Mutating an antibody Fv against a GAF domain-containing protein from Alteromonadaceae

Target: MEVGIKFPDFPKNETDRLLALYKLDILDTAPEARFDYITKKVKKYFDVSYVLVTIIDKERQWFKSCQGIELSETSRDISFCGHAINYNNIFYVPNALADERFFDNPLVLNEPYVRFYAGVPLIIFGEYAIGTLCLIDDQPRVLSDADLDMLQEFANMVIFEIEQREVERAKHP

Starting Fv, numbered sequentially along each chain: VH: EVQLVESGGGLIQPGGSLRLSCAASGLDLEFYLMHWVRQAPGKGLEWVSVLINEDDGYYADSVKGRFTISRNNSKNTLYLQMNSLRAEDTAIYYCARLLTTNIPSWGQGTLVTVSS VL: DIQMTQSPSSVSASVGDRVTITCRASQGIYDRLAWYQQKPGKAPQLLIYAASNLASGVPPRFSGSGSGTDFTLTITSLQPEDFASYYCQQGKAGRPVTFGGGTKVEIK

Backbone model:
């Protein structure tokens, strides 16, 4: 219970977003190489502490792929990714201690002591932001325009794998 | 500056095999989705394949089971192994970084002719 | 696969003319469409990405519009260097990339 922290807003299309998410049948599934190879490449490229493919459910942030940390989920209310899915572009916090939304967030004040966050919303079917590909570090960071472009490219790979997974699933009910 | 240089094209008989190479500079292939696209003489562009990871390729139905896309990261080179070639595989083959949200990169192409 | 129907297949036009080329996707692709120009013996070159964004160095006489299934490339005042073939490309994530059949823009 954290008085004063900024909880994420709900997207305008939240009801349809959740329907699209649940149709993917991706929540609470086992890890898949198709996502883990991407998060491993991303961690190698950016050399950050944590890289995640996150899924934003109604009340939780669930992790489809994790590099650098072993967690399965957190509350949506304290998540950075819960904020990120409200944007069409990269959501970027170079120093969480200097950000009025996050300076008192439990993930900033306690382990893992988040300082840097950059998350690209995973916009599925060009419409629904179901989660993010995100970078997290315990040190502040500044990303160049080239870095932002690369993070978007990696997110496009994740989107491709999610949509291809759905195509394959539809062929084999 | 990004440069993609295709090689390995030539004349081959039906049923033969050929391996195309695409050497990259200014771009580290490990981190990008790379595609093969072909263009038969006087025809339009046809997507052939994309490489997602080292061994995870996706293919057009017309080439599935006959073509294999791969990459050697230490040589920064993309490959297309083409087996059981048919006359309809005759085309200029391009390697490309294809995007609809950012600037693509294309090679100059290499010609493959499949003829008796 | 997503089919891209491009029309017309060719157009004869004069310098200064307005030329319009259309692409229709067999299913919704949002704004995931690119337009290319190709001259004989050359690789395709990008004109428009994400349906409406001009690539660097492309003259403002080129414009793209549309979303969903119907897309348009417009050249507002045709120049001598614009006589070429034009292709649309869809790149909707999770689908194979496909190209339109092409439009040859010819002088006269």
């Amino acid at each position: 219970m954290e008085v004063g922290i900024k909880f994420p807003d709900f997207p305008k299309n939240e009801t349809d977003r959740l329907l699209a998410l649940y149709k993917l049948d991706i929540l609470d599934t086992a890890p898949e190489a198709r996502f883990d190879y991407i998060t491993k490449k991303v961690k190698k490229y950016f050399d950050v502490s944590y890289v995640l493919v996150t899924i934003i459910d109604k009340e939780r942030q669930w992790f489809k792929s994790c590099q650098g940390i072993e967690l399965s989920e957190t509350s949506r209310d304290i998540s950075f990714c819960g904020h990120a899915i409200n944007y069409n572009n990269i959501f970027y916090v170079p120093n969480a201690l200097a950000d009025e939304r996050f300076f008192d967030n439990p993930l900033v004040l306690n382990e893992p002591y988040v300082r840097f966050y950059a998350g690209v919303p995973l916009i599925i079917f060009g419409e629904y932001a179901i989660g993010t590909l995100c970078l997290i570090d315990d040190q502040p960071r500044v990303l160049s325009d080239a870095d932002l472009d690369m993070l978007q490219e990696f997110a496009n790979m994740v989107i491709f794998e999610i949509e291809q997974r759905e195509v394959e699933r539809a062929k084999h009910p | 500056e990004v440069q993609l240089v295709e090689s390995g094209g030539g004349l081959i008989q039906p049923g033969g095999s050929l391996r195309l190479s695409c050497a990259a500079s200014g771009l580290d292939l490990e981190f990008y989705l790379m595609h093969w696209v072909r263009q038969a003489p006087g025809k339009g562009l046809e997507w052939v394949s994309v490489l997602i990871n080292e061994d995870d390729g996706y293919y057009a139905d017309s080439v599935k089971g006959r073509f294999t896309i791969s990459r050697n990261n230490s040589k920064n080179t993309l490959y297309l192994q083409m087996n059981s070639l048919r006359a309809e595989d005759t085309a200029i083959y391009y390697c490309a970084r294809l995007l609809t949200t950012n600037i693509p990169s294309w090679g100059q192409g290499t010609l493959v002719t499949v003829s008796s | 696969d997503i089919q891209m129907t491009q029309s017309p297949s060719s157009v004869s036009a004069s310098v200064g003319d307005r030329v319009t080329i259309t692409c229709r996707a067999s299913q919704g692709i949002y704004d995931r469409l690119a337009w290319y120009q190709q001259k004989p013996g050359k690789a395709p070159q990008l004109l428009i990405y994400a349906a409406s964004n001009l690539a660097s160095g492309v003259p403002p006489r080129f414009s793209g519009s549309g979303s969903g299934t119907d897309f348009t490339l417009t050249i507002t005042s045709l120049q001598p260097e614009d006589f070429a073939s034009y292709y649309c490309q869809q790149g909707k994530a999770g689908r194979p990339v496909t190209f339109g059949g092409g439009t040859k823009v010819e002088i006269k």

All structures, and all effects of mutations on binding, were computed rather than measured.

1. The heavy-chain R97M and T101N mutant was predicted to bind tighter than the starting design. In CDR-H3, T101 had only grazed target N156, whereas N101 hydrogen-bonded to target E153. Position 97 had no lasting target contact as either residue, and heavy-chain F31 gained contact with target K44. The hydrogen bond may have helped, but neither mutation was tested alone. Both were carried forward in what became the current lead.

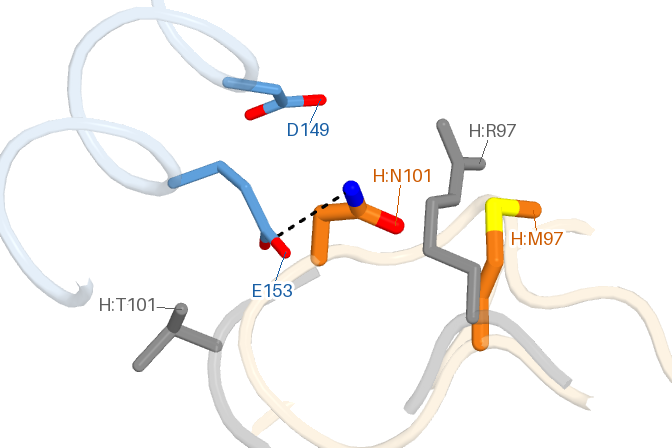
Heavy-chain T101N and R97M near target D149 and E153, with old side chains gray, new ones orange and target residues blue. Dashes in these pictures mark polar contacts in a single prediction; the text goes by what most predictions agree on, which may be fewer bonds.

2. Per the model, heavy-chain L33D with light-chain R32Y probably lowered affinity sharply. L33 in CDR-H1 had rested against target M157, and R32 in CDR-L1 had formed a salt bridge with target E163. The mutant could not be placed reliably, leaving its contacts unknown. A carboxylate beside methionine and the loss of a charge pair were both plausible costs.

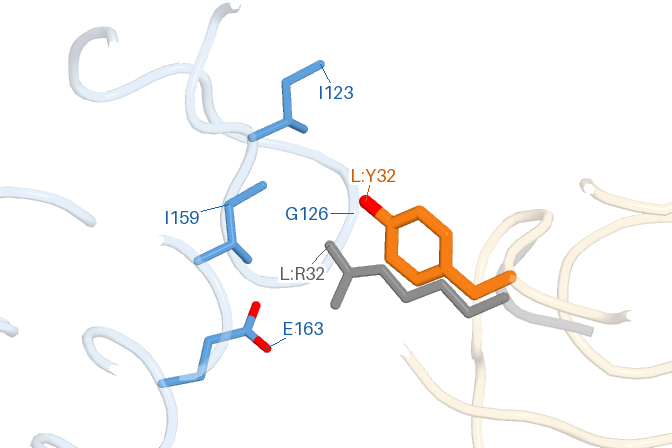
Light-chain R32Y with target I123, G126, I159 and E163.

3. With heavy-chain F31Y and N102D plus light-chain A93N, the predicted hold on the target was much weaker. F31 had nestled against target K44, Y45 and F154, N102 had brushed target D149, and A93 had contacted target F160. No dependable binding mode emerged. An added hydroxyl might have crowded the F31 site, or D102 might have repelled target D149.

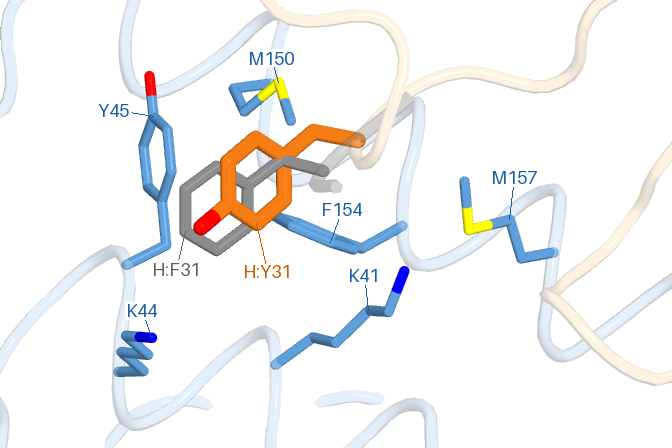
Heavy-chain F31Y with target K41, K44, Y45, M150, F154 and M157.

4. In silico, the heavy-chain Y58R mutant's affinity fell far below that of the current lead. The CDR-H2 tyrosine had lain against target F160, while arginine made only glancing contact with target F160 and Q164. A flexible, charged side chain was apparently a poor substitute for a ring on this aromatic surface.

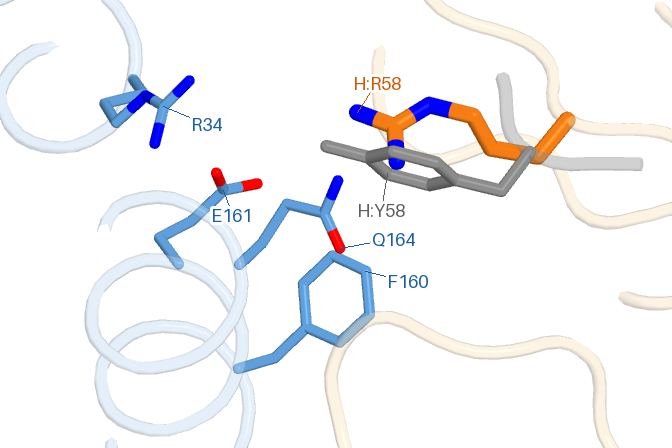
Heavy-chain Y58R with target R34, F160, E161 and Q164.

5. Set against light-chain Y30R, the current lead was predicted to remain the better binder. Y30 in CDR-L1 had covered the target loop at F125 and G126, but arginine merely skimmed target N88, I123 and G126. It seemed to give up that packing without finding a compensating interaction.

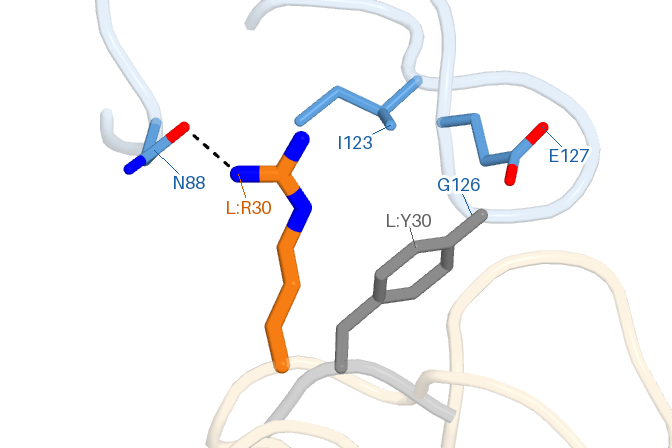
Light-chain Y30R with target N88, I123, G126 and E127.

6. Heavy-chain E30S with N53D made predicted binding far weaker. E30 in CDR-H1 had formed a salt bridge with target K44 and a backbone hydrogen bond with target K41, while N53 in CDR-H2 had leaned on target Y37. The modelled complex was too uncertain to interpret. Serine could not have kept the salt bridge, and aspartate may have been unwelcome against a ring.

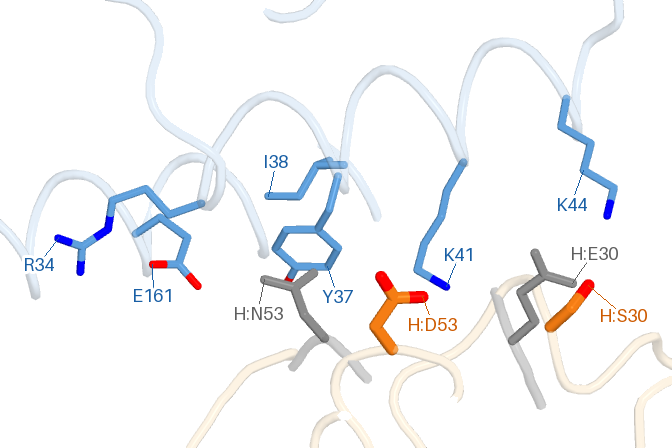
Heavy-chain E30S and N53D with target R34, Y37, I38, K41, K44 and E161.

7. The mutant combining heavy-chain Y32D and light-chain G94R was expected to bind much more weakly than the current lead. Y32 had packed against target M150, and G94 in CDR-L3 had sat just within reach of target F160. Its position on the target was unresolved. Both mutations put charges beside hydrophobic residues, so either could have been responsible.

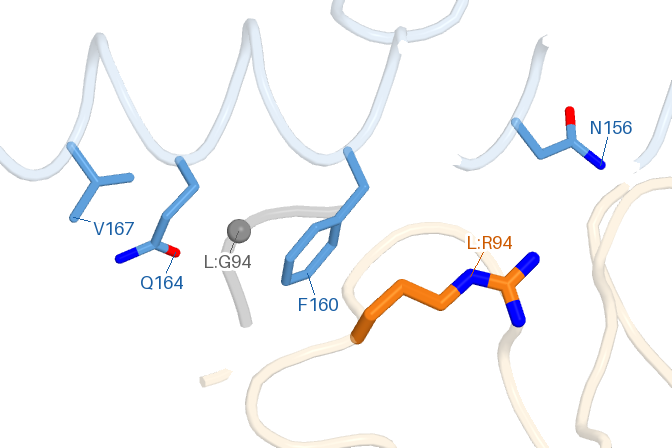
Light-chain G94R with target N156, F160, Q164 and V167.

8. According to the model, heavy-chain Y58W and T100G with light-chain G94S probably reduced affinity greatly. Y58 had met target F160 closely, while T100 and G94 had made faint contact with target E153 and F160, respectively. No trustworthy complex was obtained. The bulk of tryptophan or a looser CDR-H3 might have mattered, but the effects could not be separated.

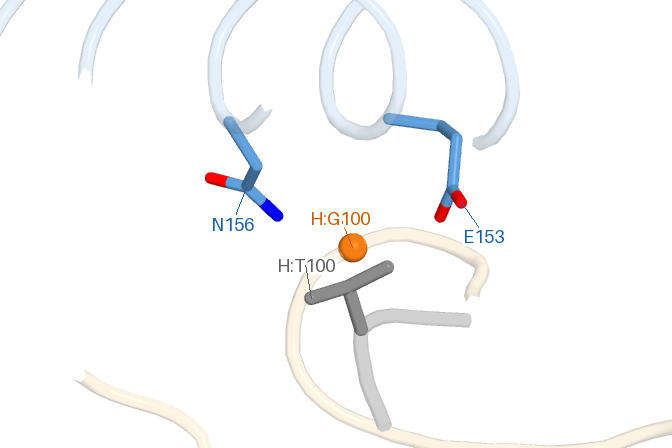
Heavy-chain T100G with target E153 and N156.

9. In the heavy-chain T100L and light-chain G94A mutant, the computed hold on the target was about unchanged. L100 lost threonine's slight contact with target E153. A94 settled against target F160 and made a backbone hydrogen bond with target Q164. Gain and loss may have cancelled, although a shift in the antibody's position complicated that reading. Neither mutation was kept.

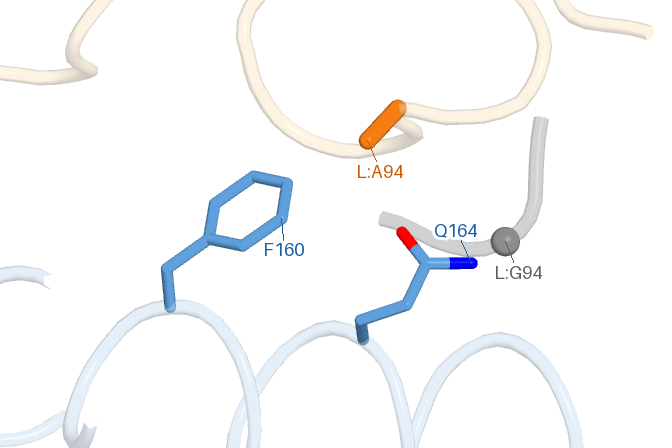
Light-chain G94A with target F160 and Q164.

10. In silico, light-chain G94L improved affinity greatly over the current lead. Where glycine had hardly reached target F160, leucine lay against both M157 and F160. Light-chain Y30 also gained a hydrogen bond to target E163. The larger nonpolar side chain probably covered a hydrophobic patch on the target helix that glycine had left open. This mutant became the current lead.

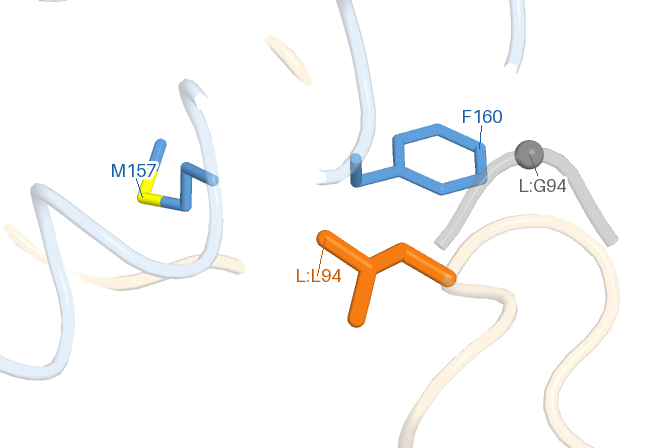
Light-chain G94L with target M157 and F160.

11. Compared with heavy-chain F31N plus T100A, the current lead was predicted to be by far the better binder. F31 had pressed against target K44 and Y45, and T100 had grazed target E153. The mutant had no credible placement. Since T100 had been replaced without a net loss in mutant 9, suspicion fell mainly on losing the phenyl ring.

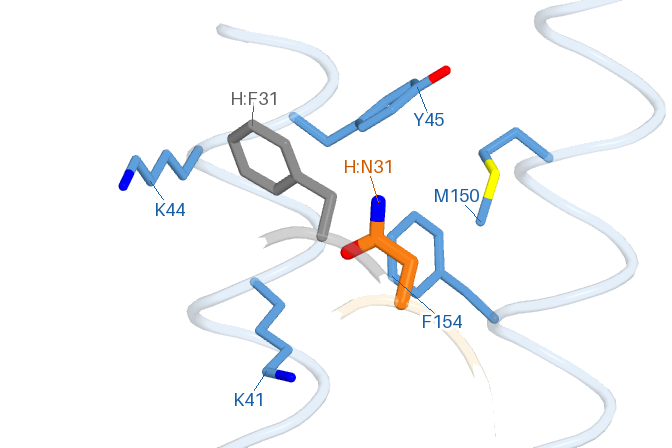
Heavy-chain F31N with target K41, K44, Y45, M150 and F154.

12. Heavy-chain N101T with light-chain R32Y and A93N made no real difference to predicted binding. N101 had by then only brushed target D149, whereas threonine fitted against D149 and E153. Y32 traded arginine's marginal contact with target I159 for packing and a hydrogen bond with target N156. Position 93 stayed at the edge of target F160. The added contacts brought no evident benefit and the mutations were dropped, but tolerance of R32Y here pointed toward heavy-chain L33D as the problem in mutant 2.

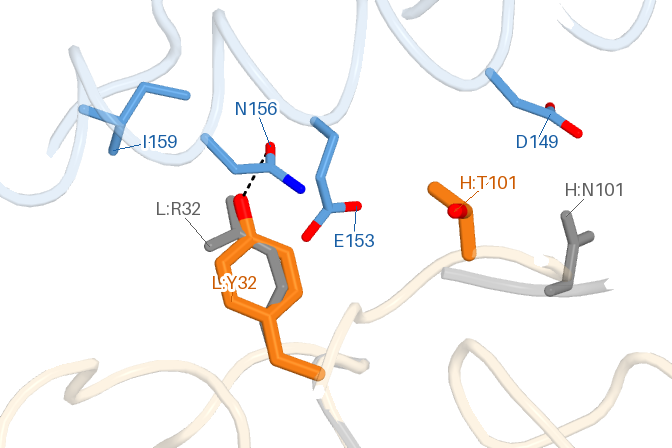
Heavy-chain N101T and light-chain R32Y with target D149, E153, N156 and I159.

13. The heavy-chain I52N mutant was predicted to bind far more weakly than the current lead. I52 in CDR-H2 had rested on target Y37 and made a backbone hydrogen bond with target K41. With asparagine there, the model found no convincing arrangement. A polar amide of similar size apparently could not replace the branched hydrocarbon beside the ring.

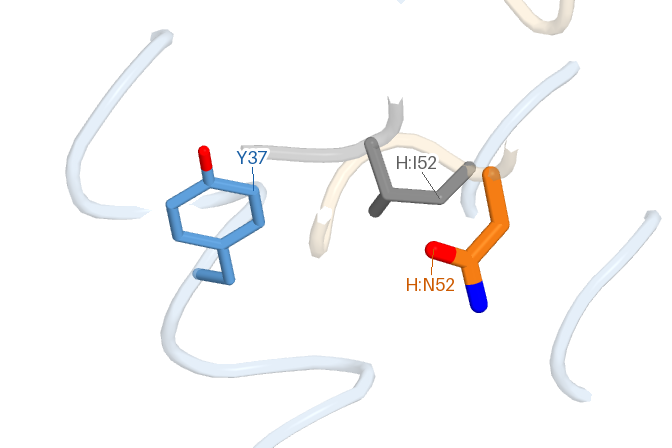
Heavy-chain I52N beside target Y37.

14. Per the model, heavy-chain Y32S with light-chain R95I probably cost a great deal of affinity. Y32 had covered target M150. R95 in CDR-L3 had lain along target F160 and paired with target E161, despite the nearby positive charge of target R34. The new contacts could not be established, but losing either the ring or the salt bridge could have explained the result.

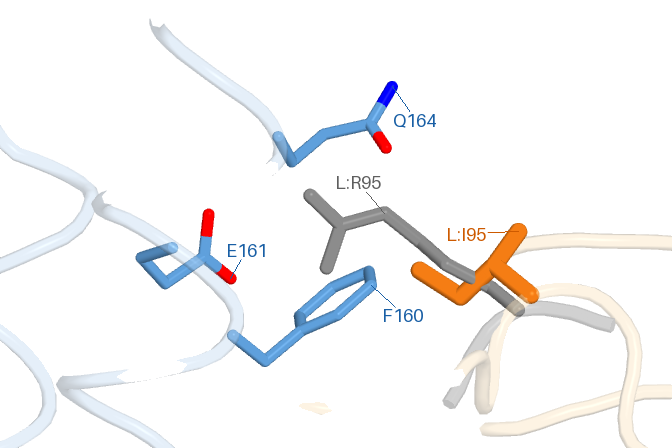
Light-chain R95I with target F160, E161 and Q164.

15. In the light-chain Y30N mutant, the modelled hold on the target was essentially unchanged. Tyrosine had lain over target F125 and G126, hydrogen-bonding to their backbone and to target E163. Asparagine only skimmed G126, but light-chain K92 gained a salt bridge with target E163, which may have compensated. The ring thus seemed dispensable in this design, and Y30 stayed only because the mutation offered no gain.

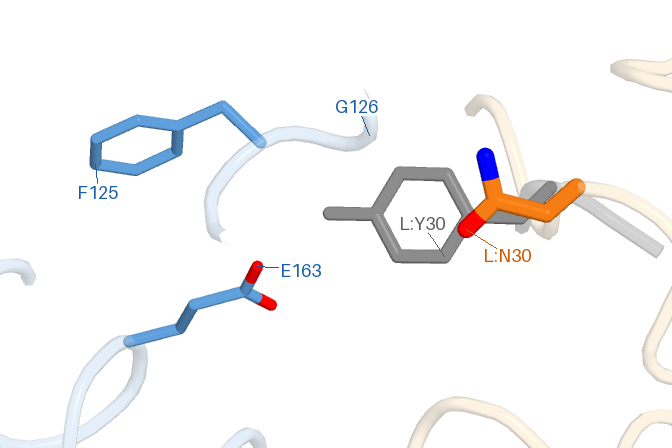
Light-chain Y30N with target F125, G126 and E163.

16. With heavy-chain N101T and light-chain A93N and P96S, computed affinity improved over the current lead. T101 replaced a faint contact with target D149 by packing against Q152 and E153. Position 93 still just reached target F160, and position 96 made no sustained target contact before or after. Light-chain R32 and R95 gained salt bridges with target E163 and E168, respectively. Meanwhile, heavy-chain E30 lost its packing against target K44, and light-chain Y30 lost hydrogen bonds to target F125 and E163. Relative to mutant 12, this one kept R32 and added P96S, so the arginine, a relaxed CDR-L3 or both may have contributed. All three mutations entered the current lead.

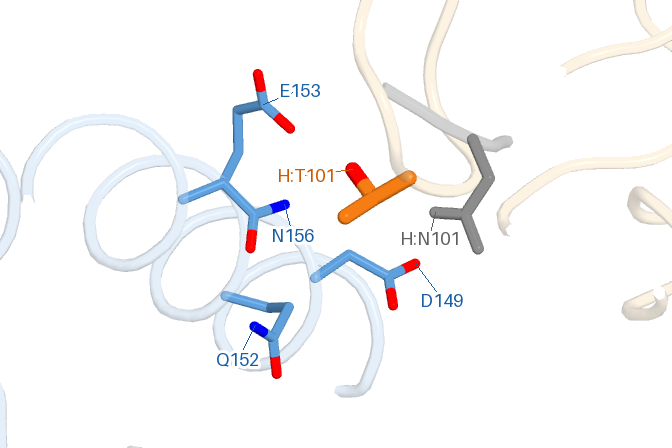
Heavy-chain N101T with target D149, Q152, E153 and N156.

17. Heavy-chain I103V was predicted to roughly match the current lead as a binder. The shorter CDR-H3 side chain drew back from target D149, which isoleucine had contacted closely, while heavy-chain T101 gained a backbone hydrogen bond with target E153. The missing methylene apparently mattered little, and I103 was retained.

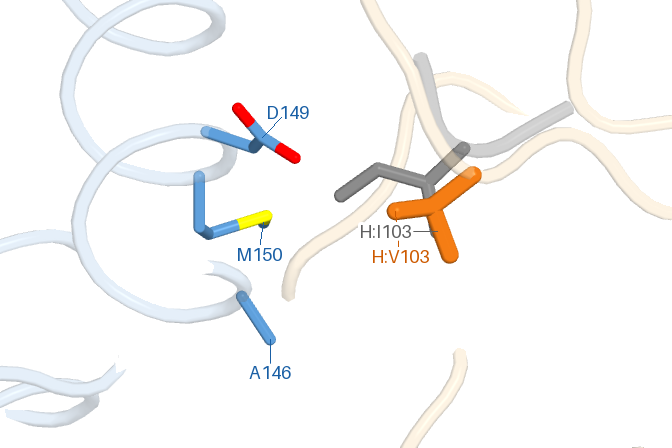
Heavy-chain I103V with target A146, D149 and M150.

Mutant 16 was the best design overall, with a confidently modelled interface and far stronger predicted binding than the start. It carried heavy-chain R97M and light-chain A93N, G94L and P96S, with heavy-chain position 101 back at threonine.

Final Fv: VH: EVQLVESGGGLIQPGGSLRLSCAASGLDLEFYLMHWVRQAPGKGLEWVSVLINEDDGYYADSVKGRFTISRNNSKNTLYLQMNSLRAEDTAIYYCAMLLTTNIPSWGQGTLVTVSS VL: DIQMTQSPSSVSASVGDRVTITCRASQGIYDRLAWYQQKPGKAPQLLIYAASNLASGVPPRFSGSGSGTDFTLTITSLQPEDFASYYCQQGKNLRSVTFGGGTKVEIK

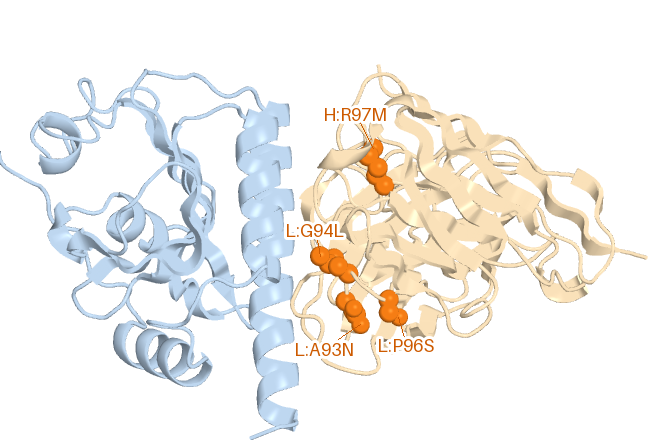
The final complex, with the target pale blue, the binder pale orange and side chains differing from the start as orange spheres.

The predictions favored nonpolar coverage of the target's helices. The clearest gain came from leucine at light-chain 94, against target M157 and F160. Single mutations also supported isoleucine at heavy-chain 52 and tyrosine at heavy-chain 58, although neither was among the final model's main contacts. Combined mutants argued less directly for keeping heavy-chain F31 against target K44, Y45 and F154, Y32 against M150, and L33 against M157.

Around these contacts, the preferred design matched the target's charges: heavy-chain E30 with target K44, light-chain R32 with target E163, and light-chain R95 with target E161 and E168. Heavy-chain T100 hydrogen-bonded to target E153 and N156, and T101 lay against Q152 and E153. Heavy-chain 103 tolerated valine, and light-chain 30 tolerated asparagine, though arginine there fared worse in an earlier lead. Above all, the predictions disfavored replacing the hydrophobic heavy-chain contacts in CDR-H1 and CDR-H2 with charged or small polar side chains.